Scientist: The surface the binder covers on this bacterial nucleoside 2-deoxyribosyltransferase is mostly helical, a patch of methionine, leucine, alanine and isoleucine with polar residues around it. The binder is a 73-residue minibinder.

The target sequence is: MKRVIYIAGPMTGIEHFNRPAFHAKAQELEKQGWIVINPATLPLGLRQEQYMDICLAMVRSADYVVMLDGWEQSTGANAEYALAISLGHTIYDESMRLLLPYQVQVIAA

The starting binder is: MKKDLTVEEFIEFYKKYIDKPPYEGIKEFMKISNKKSKDLVVYLGAFVAAKVLGIDYTEKELRKKLEKIFKRI

Folding the sequences together gives this model.
């Protein structure tokens, strides 16, 4: 079974576009055996519409998504989350707990 | 305090933005929506999926897809 995961999270308005957080998470996931699609590997200097076009295609190509802390405030991350839900991806929070759509997640253990 | 969009409000949004670059629609949707509700999970998801898949739904098709998604959640 493929374990391809996309890292979603806030970038705009954060120092260095939050790339260190993306790279740190990518390294963690790679050590755990994930194939990681990391948008922070994209070149700097693209327009926001160009980043969104590319990143939505990255989400489409993944099977899993992890949402970095603070994603709720990011327009781009919210779009990626909504697409992931629509495509039926498994979505984790940054602590790798399941994020359930629309419904309150019950923490059983 | 924002309230949920109606299906009619979403269809109007969809028609206005489906032929534009995705980021324009996404940015505008985030201004008008209730992010803690079905707006995000159902409406934005349907719009973004249509853009990514390259499908422009008729109003009838869009209502049917939204109805199916609402029944799942």
């Amino acid at each position: 079974m493929k374990r391809v995961i996309y890292i979603a999270g806030p970038m705009t308005g954060i120092e260095h576009f939050n790339r260190p957080a993306f790279h740190a998470k990518a390294q963690e996931l790679e050590k755990q055996g994930w194939i990681v699609i990391n948008p922070a590997t994209l070149p700097l200097g693209l327009r926001q519409e160009q980043y969104m076009d590319i990143c939505l295609a990255m989400v489409r190509s993944a099977d899993y998504v992890v949402m970095l802390d603070g994603w709720e405030q990011s327009t781009g991350a919210n779009a990626e989350y909504a697409l992931a839900i629509s495509l039926g991806h498994t979505i984790y929070d940054e602590s790798m707990r399941l994020l359930l759509p629309y419904q309150v997640q019950v923490i059983a253990a | 305090m924002k309230k949920d969009l109606t299906v009619e409000e979403f269809i109007e949004f969809y028609k206005k933005y489906i032929d534009k670059p995705p980021y324009e629609g996404i940015k505008e949707f985030m201004k008008i929506s209730n992010k803690k509700s079905k707006d995000l999970v159902v409406y934005l998801g349907a719009f973004v999926a249509a853009k990514v898949l390259g499908i422009d739904y008729t109003e009838k098709e869009l209502r049917k897809k939204l109805e199916k998604i609402f029944k799942r959640i």

How do they meet?

Colleague: Every structure and binding effect here is computed, not measured. The binder's second helix lays Y23, I26 and M30 across target residues including M52, T75 and A79. Its third helix runs over the target's Y81, A82 and L83, reaching L56 and R60. Each step makes one replacement in the incumbent, the best design so far, and is compared with it.

Scientist: Does binding get worse or better with K38→D?

Colleague: Far worse, the prediction says. K38, on the binder's third helix, grazes target Y102, and with aspartate the binder cannot be placed reliably. Reversing the charge may be responsible, but so faint a contact explains little.

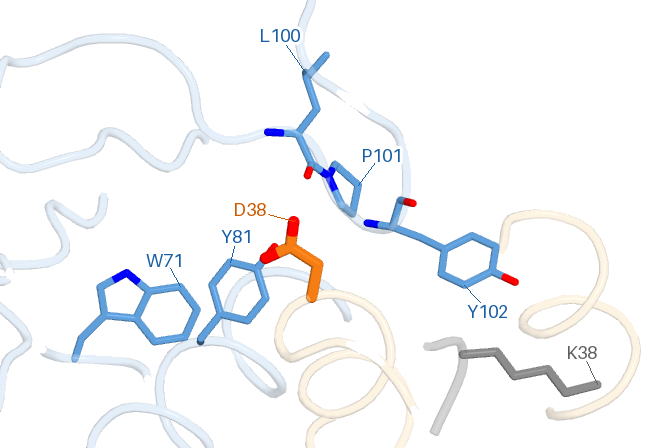
K38→D laid onto the incumbent's pose near target Y81, P101 and Y102, with the old side chain gray, the new one orange and target residues blue. These views use one predicted model apiece and draw its polar contacts as dashes; the description keeps to bonds found in a majority of the models.

Scientist: Is A49→E deleterious to binding?

Colleague: No, it is predicted to be advantageous. The third-helix alanine only just reaches target L83 and S86. Glutamate rests against both, adds target L87 and hydrogen-bonds to S86. Its methylenes probably suit the leucines while its carboxylate suits the serine. This variant becomes the incumbent.

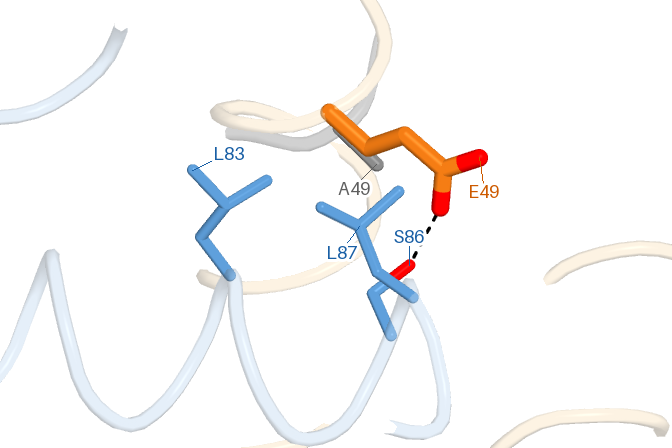
A49→E beside target L83, S86 and L87.

Scientist: Is G45→M tolerated without loss of affinity?

Colleague: No, a great deal of predicted affinity is lost. G45, midway along the binder's third helix, lies lightly against target A82, L83 and S86. Methionine presses on target A82, I85 and S86, but the binder shifts: its V41, L44 and V48 lose target I85, A79 and L56, respectively. The added side chain seems to act as a wedge between the helices.

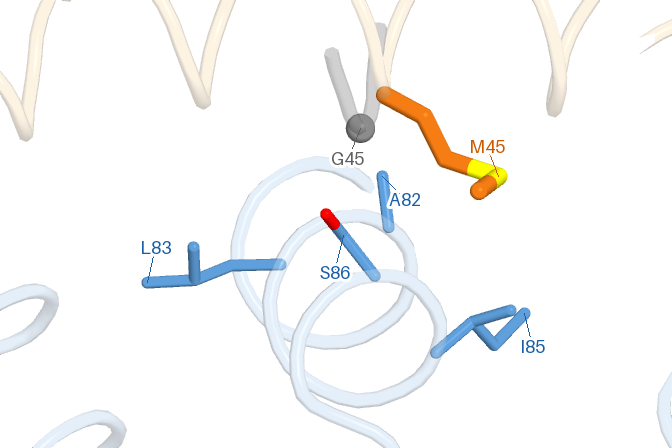
G45→M with target A82, L83, I85 and S86.

Scientist: Does I73→M strengthen the binder's hold?

Colleague: No, modelled binding gets weaker. The binder's terminal isoleucine leans on P101 in a target loop, whereas methionine lies against neighbouring Y102. The branched side chain may fit this edge better than a flexible one, and isoleucine stays.

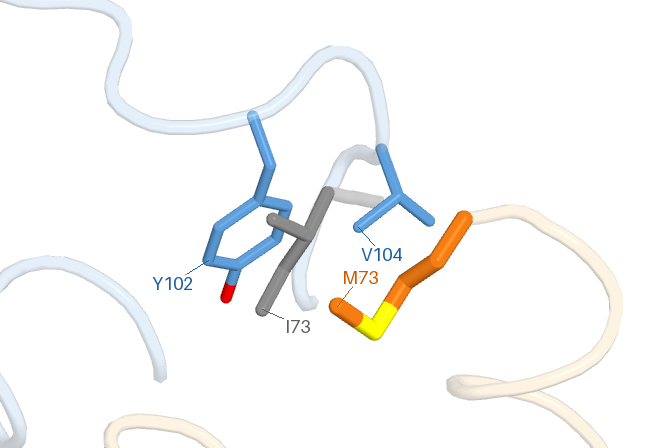
I73→M near target Y102 and V104, with the old binder laid onto the new pose.

Scientist: Is binding worse or better with G45→A?

Colleague: It is expected to be much worse. Alanine settles on target A82, and binder Y23 and K38 pick up target T75 and Y102. However, binder L44 loses target A79, and binder E49 loses target L83 and L87. Apparently even a methyl group changes how this helix sits, and the new contacts do not compensate.

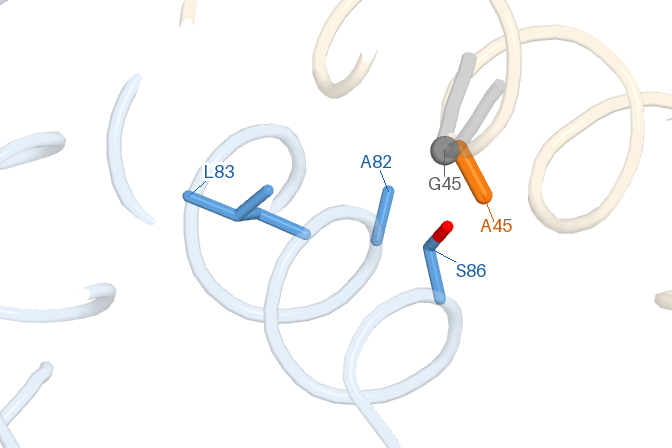
G45→A facing target A82, L83 and S86.

Scientist: Does V48→K harm binding?

Colleague: Yes, severely in the prediction. This third-helix valine nestles against target L56 and L83, and the lysine variant has no dependable bound arrangement. A charge between two leucines would give up water without finding a partner, which is the likely cost.

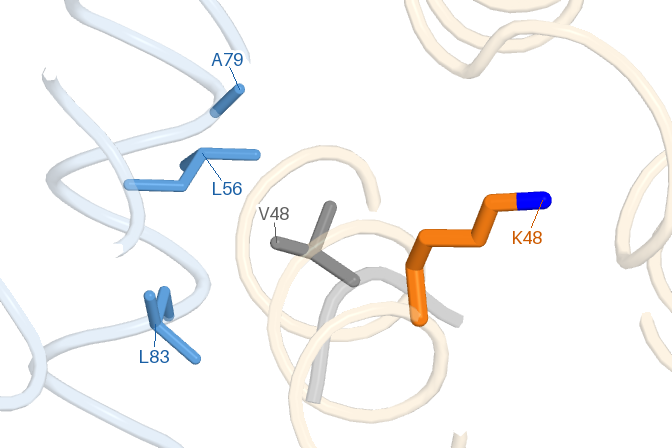
V48→K laid onto the incumbent's pose, with target L56, A79 and L83.

Scientist: Can the binder take K36→R without losing affinity?

Colleague: No, computed affinity falls sharply. Lysine, in the loop before the binder's third helix, contacts target A108. Arginine lies against target E72 instead, and binder Y23 gains a hydrogen bond to target Q48. The charge is conserved, and these contacts do not explain so large a loss.

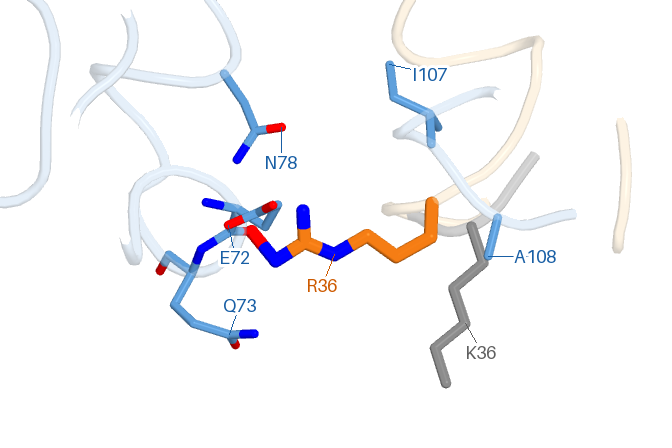
K36→R with target E72, Q73, N78 and A108.

Scientist: Does A46→Y tighten the hold on the target?

Colleague: No, binding is predicted to be far weaker. The small third-helix alanine brushes target S86, while tyrosine leaves the binder's placement uncertain. There may be too little room for an aromatic ring where the helices run so close.

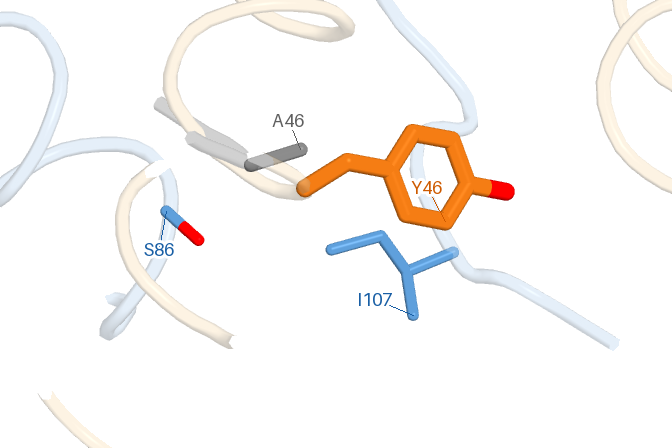
A46→Y near target S86 and I107.

Scientist: Which way does binding go with V52→N?

Colleague: It gets far worse, as modelled. Late in the third helix, valine sits against target L56 and R60, and its backbone hydrogen-bonds to R60. Asparagine yields no trustworthy complex. It offers the same backbone groups, so the trouble is probably its polar side chain beside the leucine, or its weaker taste for helices.

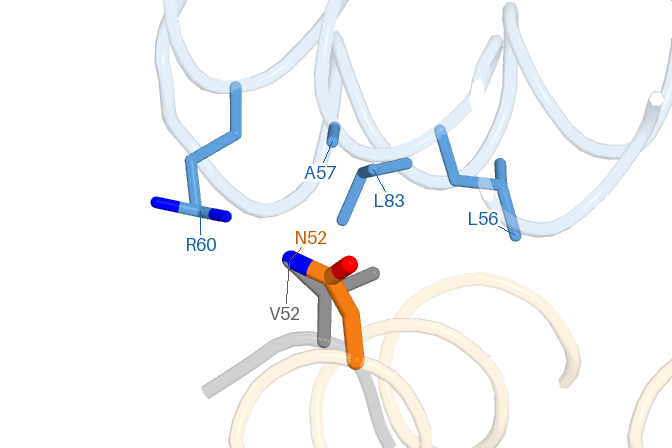
V52→N with target L56, A57, R60 and L83.

Scientist: Is L40→F detrimental?

Colleague: No, it improves predicted binding and is carried forward. Leucine and phenylalanine both merely skim target N78 from the third helix. Elsewhere, binder K35 gains a hydrogen bond to the backbone of target E72. The ring may help position that nearby binder loop, since its own target contact does not account for the gain.

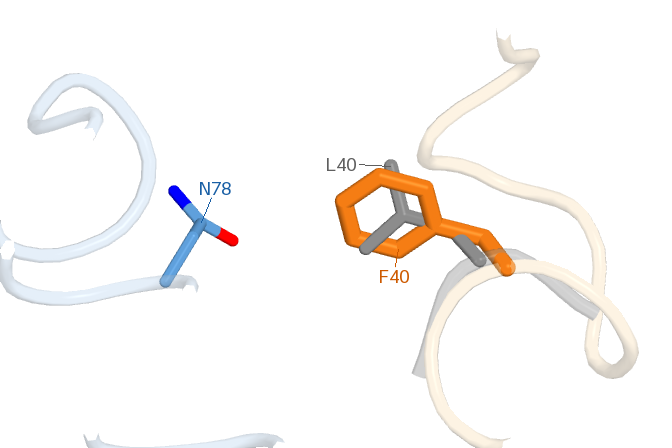
L40→F beside target N78.

Scientist: Is affinity preserved with P22→V?

Colleague: Yes, and computed affinity even improves. Proline, in the binder's second helix, makes only glancing contact with target D53 and L56. Valine sits firmly against L56, plausibly extending the nonpolar cover that binder V48 and V52 give that leucine. The incumbent takes on this replacement too.

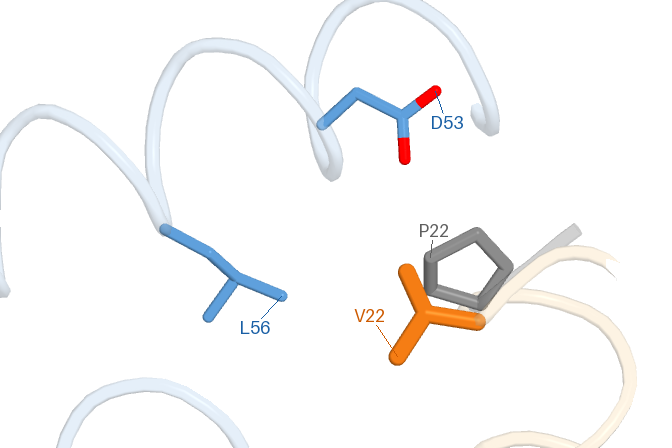
P22→V next to target D53 and L56.

Scientist: Does K36→L strengthen binding?

Colleague: No, predicted binding stays roughly where it was. In the present incumbent this loop lysine has no lasting target contact, and leucine makes none either. The positive charge appears dispensable here, but with no gain, lysine remains.

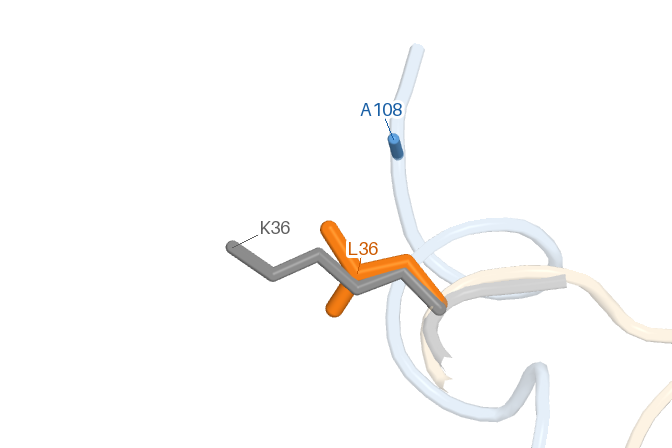
K36→L with target A108.

Scientist: Can you tell me whether K65→R makes binding worse or better?

Colleague: Most likely neither, by the prediction. Lysine on the binder's fourth helix just reaches target S86, and arginine hydrogen-bonds to that residue's backbone. The new bond may only replace one with water. The incumbent is unchanged.

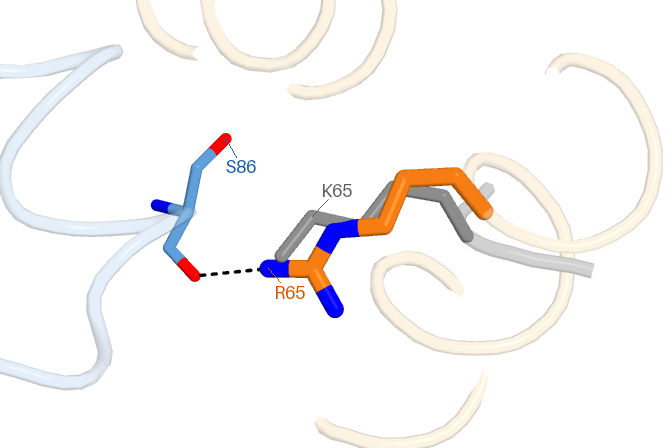
K65→R beside target S86.

Scientist: Is V41→F bad for binding?

Colleague: No, it is modelled as neutral. From the third helix, valine meets target Y81, A82 and I85. Phenylalanine keeps Y81 and A82, gives up I85, and reaches target W71, N78 and V104. There seems to be room for a ring, but the wider reach brings no net benefit, so valine stays.

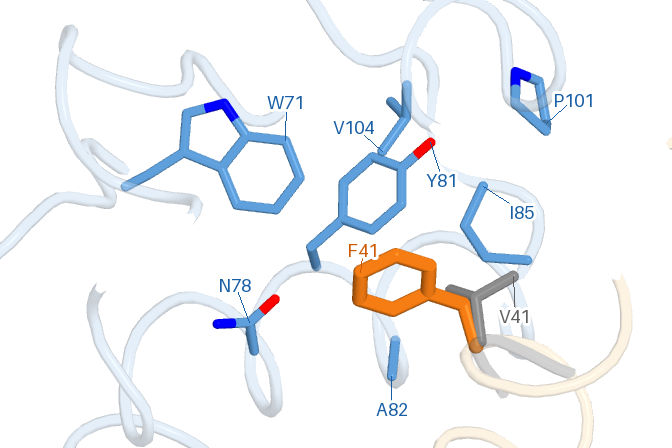
V41→F among target W71, N78, Y81, A82, I85 and V104.

Scientist: Is I26→R tolerated with affinity intact?

Colleague: No, the expected loss is large. Isoleucine on the second helix covers target M52 and A79. Arginine keeps M52 but leaves A79 for target T75, to which it hydrogen-bonds. Binder M30 also loses target N78, and binder R72 loses target G88. A long, charged side chain probably fits this nonpolar spot poorly enough to disturb other contacts.

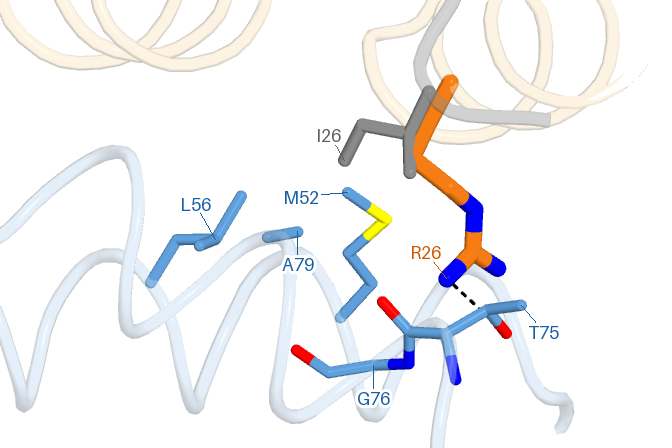
I26→R with target M52, L56, T75 and A79.

Scientist: Does G45→W give the binder a firmer grip?

Colleague: No, computed binding is much weaker. Glycine lies close over target A82, L83 and S86, whereas tryptophan leaves no credible docked position. Together with methionine and alanine, this suggests that the position has no room for a side chain.

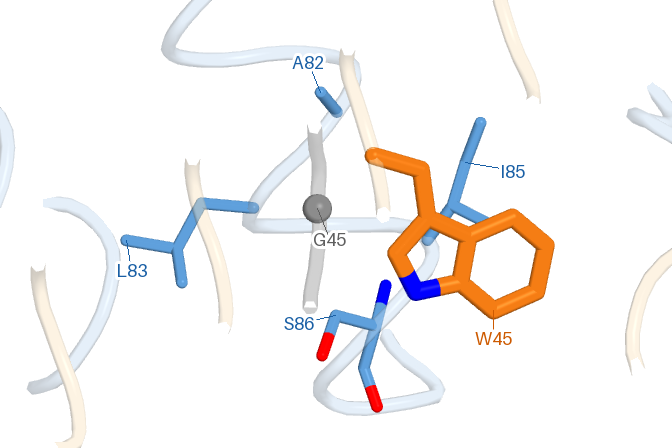
G45→W facing target A82, L83, I85 and S86.

Scientist: Does the L5→I variant bind worse or better?

Colleague: Neither, as far as the prediction goes. Both side chains sit in a loop near the binder's amino terminus, without persistent target contact. Exchanging similar residues away from the interface presumably changes little, and leucine is retained.

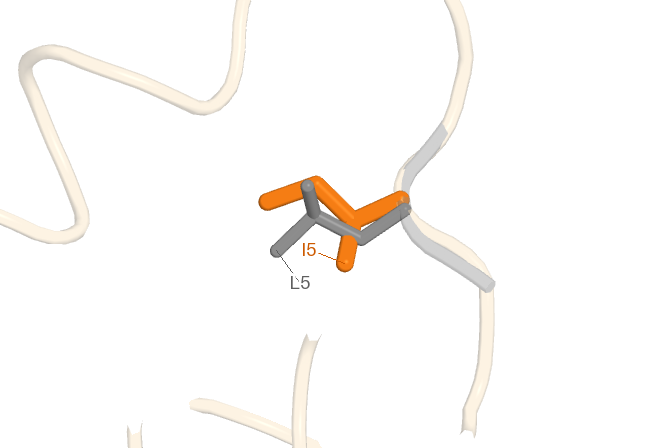
L5→I, with no target residue near enough to draw.

Scientist: Is R72→K deleterious?

Colleague: No, its predicted effect is neutral. This fourth-helix arginine hydrogen-bonds to the backbones of target I85 and S86 and rests on target G88. Lysine keeps only the bond to S86. A positive group near the carbonyls at the end of the target helix may be enough. The incumbent keeps arginine.

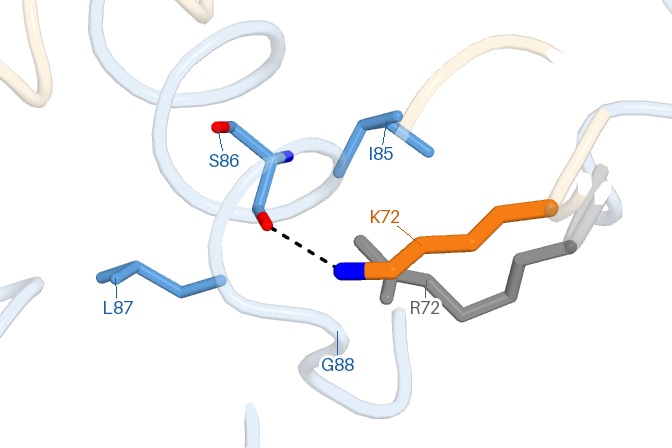
R72→K with target I85, S86, L87 and G88.

Scientist: Which design is best overall?

Colleague: The one carrying P22→V/L40→F/A49→E. It is predicted to bind far better than the start, and its interface is modelled with confidence.

Its sequence is: MKKDLTVEEFIEFYKKYIDKPVYEGIKEFMKISNKKSKDFVVYLGAFVEAKVLGIDYTEKELRKKLEKIFKRI

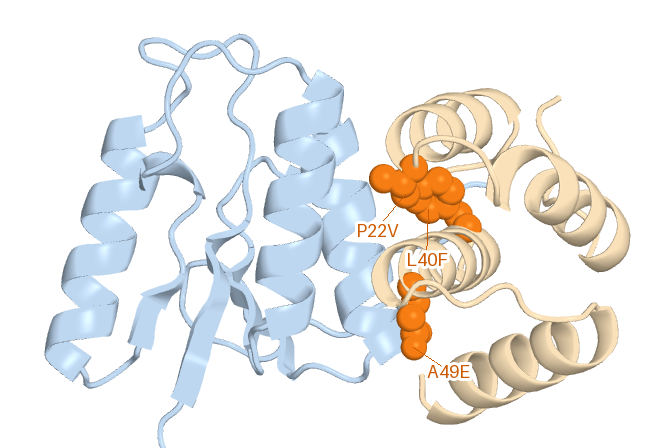
The whole final complex, with the target pale blue, the binder pale orange and the side chains of P22→V/L40→F/A49→E as orange spheres.

Scientist: So what does this target want from a binder?

Colleague: The predictions favor a close-fitting nonpolar centre. Binder V22, V48 and V52 gather around target L56, binder Y23 and I26 cover target M52, and binder V41 and L44 meet target A82. Position 41 also accepts phenylalanine, and position 40 prefers it to leucine, perhaps indirectly. Where the helices approach closely, they favor glycine at binder position 45 and a small residue such as alanine at 46.

At the rim, they favor long side chains with polar tips: binder E49 against target L83, S86 and L87, and arginine or lysine at binder position 72 for the target's backbone. Beside the target's P101 loop, isoleucine beats methionine at binder position 73. On the binder, the predictions argue against aspartate at 38, arginine at 36, charged or polar replacements at 26, 48 and 52, and added bulk at 45 or 46, even when the replacement makes new contacts of its own.